An exposed β-strand edge presents backbone groups that need hydrogen-bond partners, while the side chains around it can demand very different chemistry. At this site on a RusA family crossover junction endodeoxyribonuclease from Enterococcaceae, such a strand ran beside a helix, mixing hydrophobic patches with acidic and basic residues. A 69-residue minibinder had to accommodate them all.

Target sequence: MKKENTEKCCYAFLMAKAEGLRVTTPINLKITWYCKNKRKDKDNIAFGIKFILDGMIEARVIANDGWGEIANFEHRFEVDKDCPRIEIELEEEKC

Starting binder sequence: QKKYLLILFINDDDDDDDFNNLSYDAVAIIYDKDTGEAKYFYGGPKGKDSKKVKRYREVAERSLKRFKQ

Structure prediction before any mutation:
């Protein structure tokens, strides 16, 4: 497992918390993967959600990633050769 | 209702998968839809690269406009 990727995600979420990110679970996640090209299968790309979830837990944005914490998540895939990136949307679920 | 957008800009010097070499220079946070406040963090190994920072800011601003809808 790539411990380094989890640590990098944790650091990003810690920075976000320092700037005021706060959520009450359950939450919905929408992750848009802006890939350099279409060579990788989407399931291989989306496997990276593991690092995002582990990072959120380590940064204490959420306590766990179970049914009670993650209402749903979705993956979207786009291509941007010039600016590869991951856009992560977090939203508290309505009661 | 709290909604947030976080953007991890991936280092494009590596030919590998999206998460095999996480280098990021900017993070944007959007608060509740009523305030719409956004903040940019240009942290990472090359936080002083002004060309990357300008490009990332332009992309982040477009993404924020879509997110705020």
């Amino acid at each position: 497992m790539k411990k380094e990727n989890t640590e990098k995600c944790c650091y990003a979420f810690l920075m976000a918390k320092a700037e005021g990110l706060r959520v009450t679970t359950p939450i919905n996640l929408k992750i848009t993967w802006y890939c350099k090209n279409k060579r990788k299968d989407k399931d291989n790309i989306a496997f990276g959600i593991k690092f995002i979830l582990d990072g959120m837990i380590e940064a204490r944005v959420i306590a766990n990633d179970g049914w009670g914490e993650i209402a749903n998540f979705e993956h979207r895939f786009e291509v941007d050769k010039d600016c590869p990136r991951i856009e992560i949307e977090l939203e508290e679920e309505k009661c | 209702q709290k909604k947030y957008l976080l953007i991890l800009f991936i280092n494009d010097d590596d030919d590998d998968d999206d998460f095999n070499n996480l280098s990021y220079d900017a993070v944007a946070i959007i608060y509740d839809k009523d305030t719409g406040e956004a903040k940019y963090f240009y942290g990472g190994p090359k936080g002083k690269d002004s060309k990357k920072v300008k490009r990332y800011r332009e992309v982040a601003e477009r993404s924020l406009k879509r997110f705020k809808q």

The binder's first strand paired with the target's backbone between P84 and E92. Its loops and other strands met the target helix carrying K8, A12 and M15, and its own helix lay near target R85, E87 and E89.

All structures and effects on binding described here were computed from models, not measured. Every substitution was made in the binder, and each variant was compared with the baseline, the best design up to that point.

## Variant 1: Y24→P

Y24→P left predicted binding about the same. This loop tyrosine had rested against target K8 and Y11 and hydrogen-bonded to the backbone of K8 and A12. Proline kept no steady contact, and binder Y56 also lost touch with target C83. The tyrosine's interactions apparently contributed little overall, and the starting design remained the baseline.

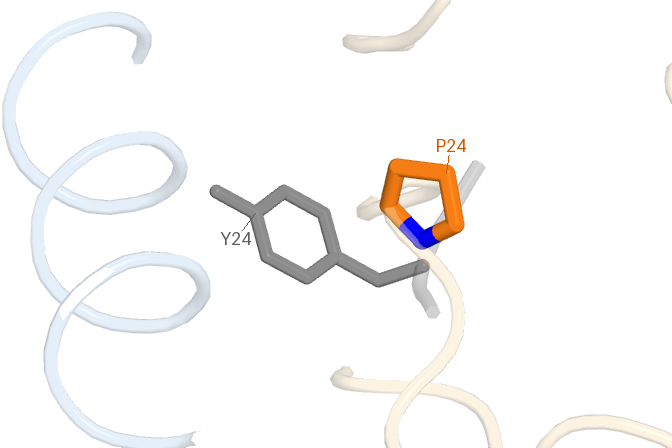
Y24→P with the old binder overlaid on the new pose, colored gray for the old side chain, orange for the new and blue for target residues, none of which is close enough to appear here. Throughout, dashed lines are the polar contacts of just the one model drawn; a bond that most other predictions lack is treated as absent in the text.

## Variant 2: L6→S

L6→S, in the first strand, was computed to be neutral. Like leucine, serine touched target F13 and formed a backbone hydrogen bond with I88. Strand pairing uses main-chain atoms, which may explain why a small polar side chain sufficed. The baseline kept leucine.

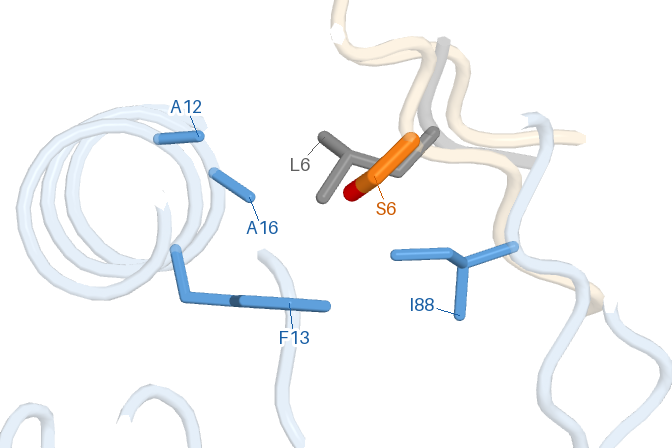
L6→S beside target A12, F13, A16 and I88.

## Variant 3: L22→I/I29→L

No change in affinity was expected from L22→I/I29→L, and the pair was set aside. In the loop, L22 had contacted target N5 and K8, with a backbone hydrogen bond to K8. Isoleucine bonded to N5 instead and reached C9 and F51, apparently an even exchange. Position 29 had no steady target contact with either side chain.

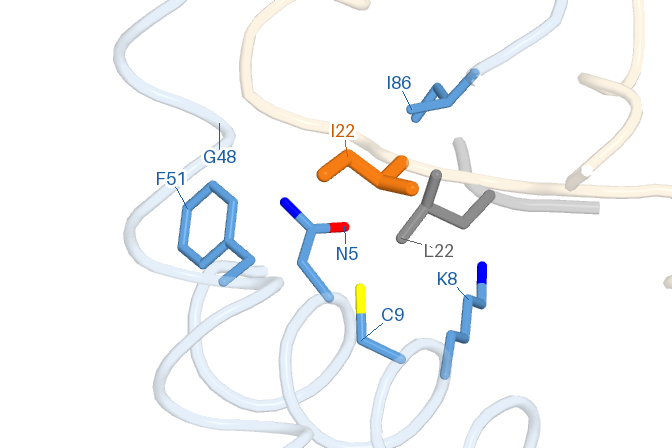
L22→I among target N5, K8, C9, F51 and I86.

## Variant 4: Y4→R

Y4→R was predicted to weaken binding. The first-strand tyrosine had nestled against target L21, R22, V23 and L90 and hydrogen-bonded to the backbone of R22. Arginine retained L21 and L90, including the backbone pairing with L90, but lost R22 and V23. A flexible, charged chain probably covered this largely hydrophobic patch less well than an aromatic ring. A new contact between binder I30 and target E19 did not make up the difference, so Y4 stayed.

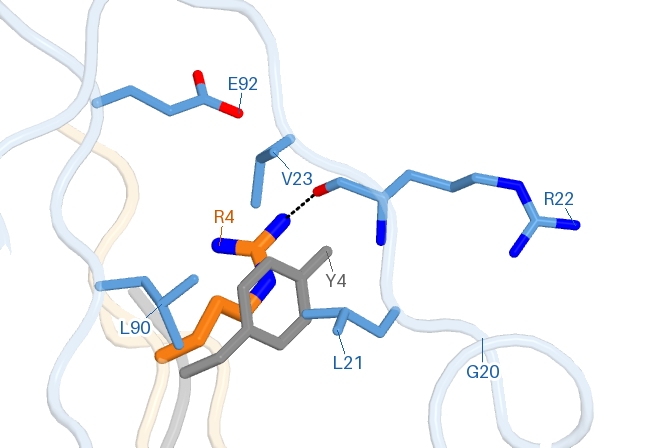
Y4→R near target L21, R22, V23 and L90.

## Variant 5: Y31→I/F41→L

With Y31→I/F41→L, predicted binding was essentially unchanged. Y31 had no steady partner, and isoleucine only grazed target E19 and L21. In the third strand, leucine met target M15 and E19 just as F41 had, suggesting that these contacts needed no ring. Neither substitution was retained.

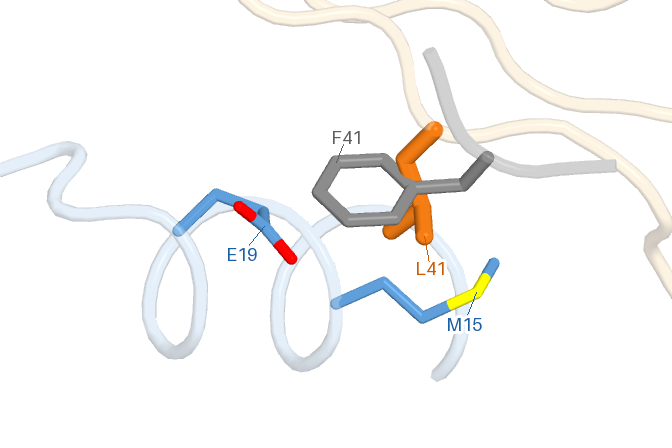
F41→L beside target M15 and E19.

## Variant 6: K2→I

K2→I had no appreciable computed effect. Lysine had lain against target E92 and paired with its backbone, whereas isoleucine merely brushed E91. This end of the strand pairing seemed dispensable, and the baseline stood.

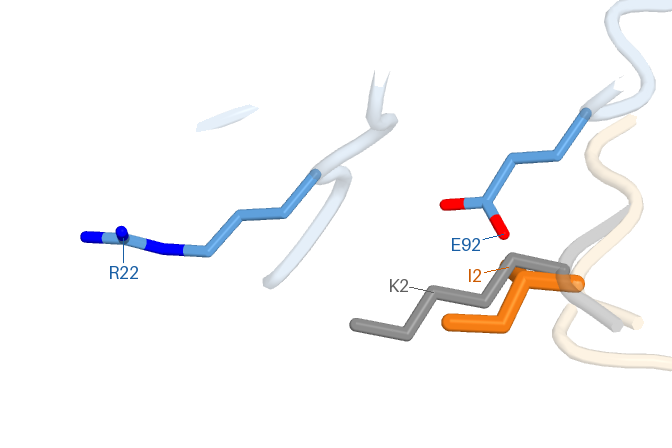
K2→I near target R22 and E92.

## Variant 7: I10→A/G43→Q

I10→A/G43→Q was expected to enhance affinity and became the new baseline. Just beyond the first strand, alanine preserved the contact and backbone hydrogen bond with target P84 but gave up isoleucine's contacts with R85 and I86. Glutamine reached target M15 from the third strand, where glycine had made no steady contact.

The binder's loop also gained interactions: F19 with target R85, L22 with target I86, and a hydrogen bond from N21 to target K8. Removing isoleucine may have let the loop settle closer, and glutamine may have added useful surface. Because both arrived together, neither could be credited alone.

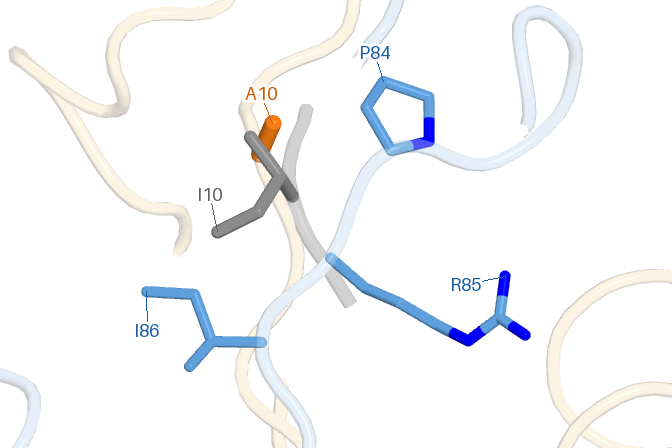
I10→A next to target P84, R85 and I86.

## Variant 8: L6→E/F41→V

Predicted binding held steady with L6→E/F41→V, which was not adopted. In the new baseline, L6 touched target A12, F13 and A16. Glutamate lost A16 but kept the others and the backbone bond to I88, while valine maintained F41's contact with target E19. Elsewhere, some contacts formed and others disappeared. As with serine, position 6 tolerated polarity while its strand pairing survived.

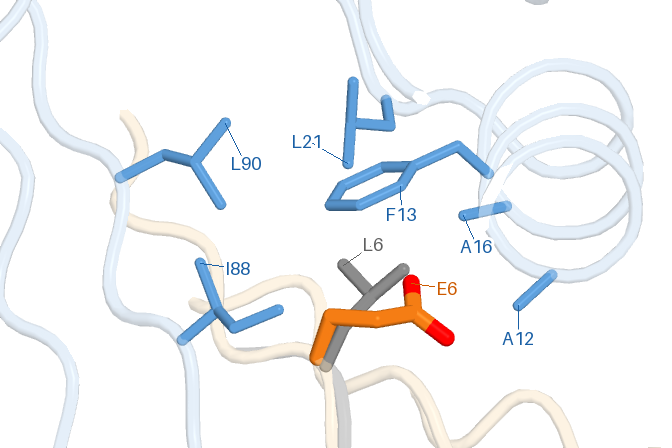
L6→E near target A12, F13, A16 and I88.

## Variant 9: F67→I

Predicted binding was stronger with F67→I, which was carried into the baseline. Both side chains touched target E89 from the binder's helix, so the clearer differences lay nearby. Binder K3 and R66 each gained a salt bridge to E89, although R66 also approached the like-charged target K30 and binder V59 lost target C83. Replacing the bulky ring plausibly gave the basic side chains better access to the glutamate.

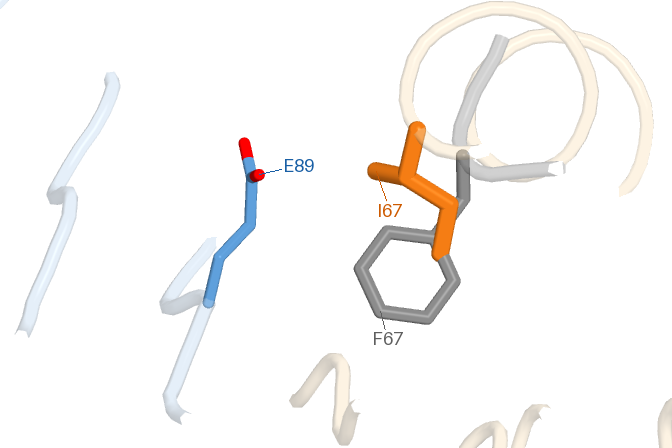
F67→I against target E89.

## Variant 10: K2→R

K2→R was computed to make little difference and was dropped. Lysine by now only skimmed target E91, and arginine made similarly faint contact with E91 and G20. The charge was conserved, and neither residue had a firm partner.

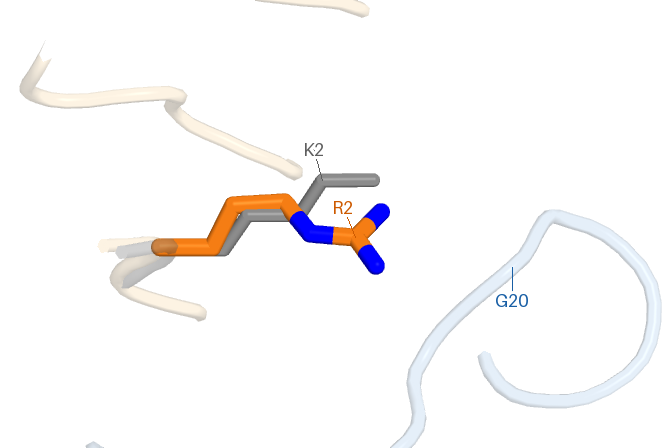
K2→R near target G20.

## Variant 11: L8→I

Expected affinity stayed level after L8→I. Isoleucine kept the first-strand backbone bond to target I86 and the contact with C9, while exchanging I88 for A12. Either aliphatic shape seemed to suit this space between the target's strand and helix, and L8 remained.

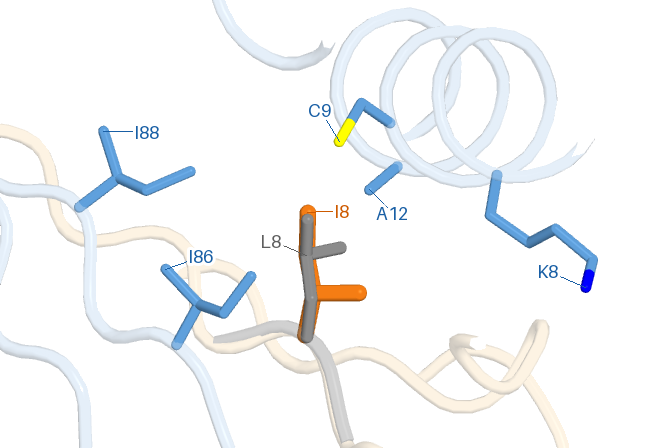
L8→I among target C9, A12, I86 and I88.

## Variant 12: I30→L

I30→L neither strengthened nor weakened predicted binding. Both isomers lay against target E19 and G20 from the second strand. A new backbone hydrogen bond from binder D14 to target K36 brought no evident benefit, so the baseline was unchanged.

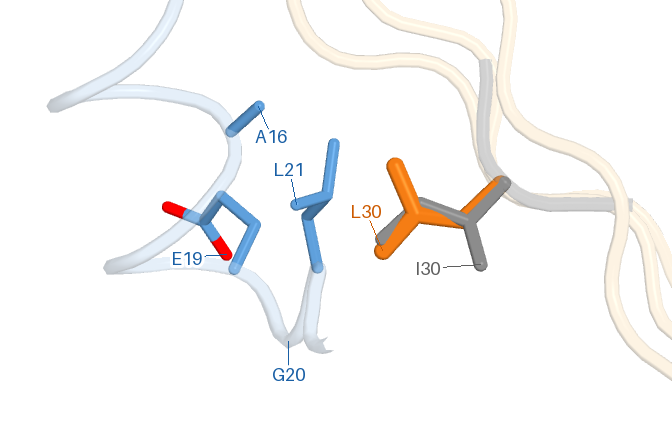
I30→L beside target E19 and G20.

## Variant 13: F41→Y

The computed effect of F41→Y was negligible, and phenylalanine stayed. Tyrosine kept the contact with target E19, but its hydroxyl gained no hydrogen bond to the target. Together with the leucine and valine variants, this suggested a permissive position.

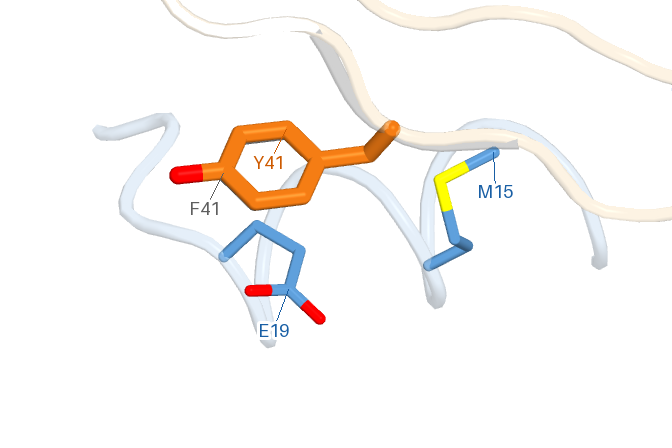
F41→Y near target M15 and E19.

## Variant 14: K2→R/Y24→P

Combining K2→R/Y24→P left expected affinity where it was. Arginine replaced lysine's faint contact with target E91 with a hydrogen bond to the backbone of target G20. Proline lost tyrosine's hydrogen bond to target E7 and its contact with Y11, and scarcely reached K8. Each substitution had also appeared neutral alone, and the pair was not kept.

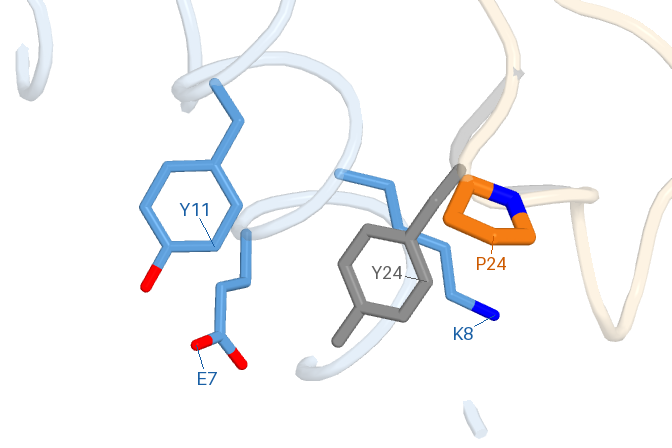
Y24→P near target E7, K8 and Y11.

## Variant 15: A10→E/A28→I

A10→E/A28→I was also predicted to be neutral. Glutamate preserved alanine's contact and backbone bond with target P84, so position 10 did not have to be tiny. In the second strand, isoleucine touched target M15 and A16 as A28 had. The larger side chains found no new partners, and both alanines were retained.

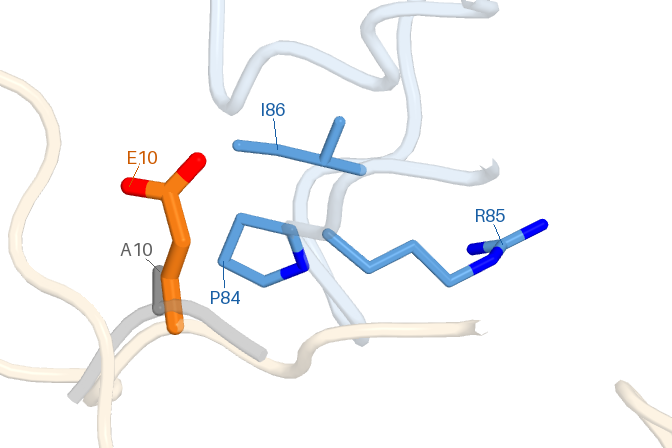
A10→E beside target P84, R85 and I86.

## Variant 16: L5→H/V59→D

L5→H/V59→D was computed to be strongly unfavorable and was discarded. In the first strand, L5 had spanned target E87, I88 and E89. Histidine hydrogen-bonded to E87 and still touched E89, but lost I88. In the helix, V59 had rested on target R85, whereas aspartate hardly reached R85 or C83 and formed no salt bridge despite its complementary charge. Binder I67 also lost target E89, and binder Q1 lost target K94.

Polar replacements may have disrupted the hydrophobic packing that held the binder's helix and strand against the target. The pairing left it unclear which substitution was responsible.

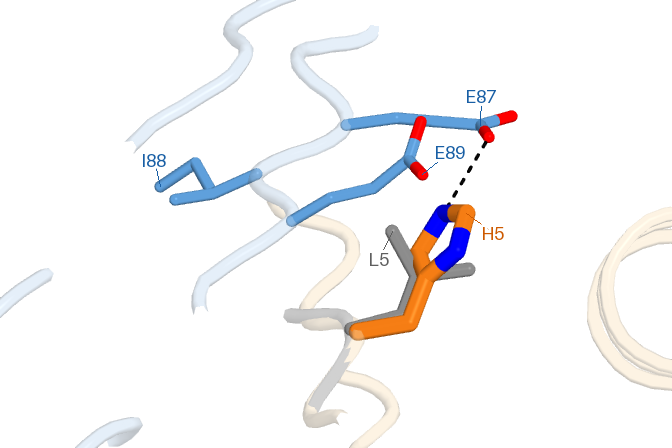
L5→H against target E87, I88 and E89.

## What the predictions favored

The best design carried I10→A/G43→Q/F67→I. Its predicted binding was stronger than the starting design's, and its interface was modelled with confidence.

Final binder sequence: QKKYLLILFANDDDDDDDFNNLSYDAVAIIYDKDTGEAKYFYQGPKGKDSKKVKRYREVAERSLKRIKQ

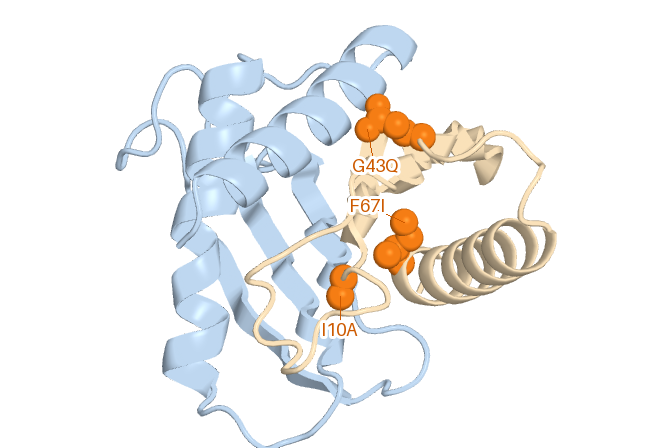
The final complex, with the target pale blue, the binder pale orange and side chains that differ from the start shown as orange spheres.

The predictions favored a binder built on strand pairing, with positions 4, 6, 8 and 10 bonded to the backbone of target L90, I88, I86 and P84. Tyrosine was preferred over arginine at position 4, and either leucine or isoleucine suited position 8. In the loop, aromatic F19, never varied, lay against target W33, C35, I45 and I86, while position 22 accepted either aliphatic isomer.

Around target E89, the favored arrangement was isoleucine at binder position 67, with basic K3 and R66 forming salt bridges. Alanine at 10 and glutamine at 43, the latter reaching target M15, were favored as a pair. Binder positions 2, 6, 24 and 41 tolerated varied side chains without predicted gain. The changes to avoid were trading the ring of Y4 for arginine and replacing hydrophobic L5 and V59 together with polar residues, even where the target's charges seemed to invite them.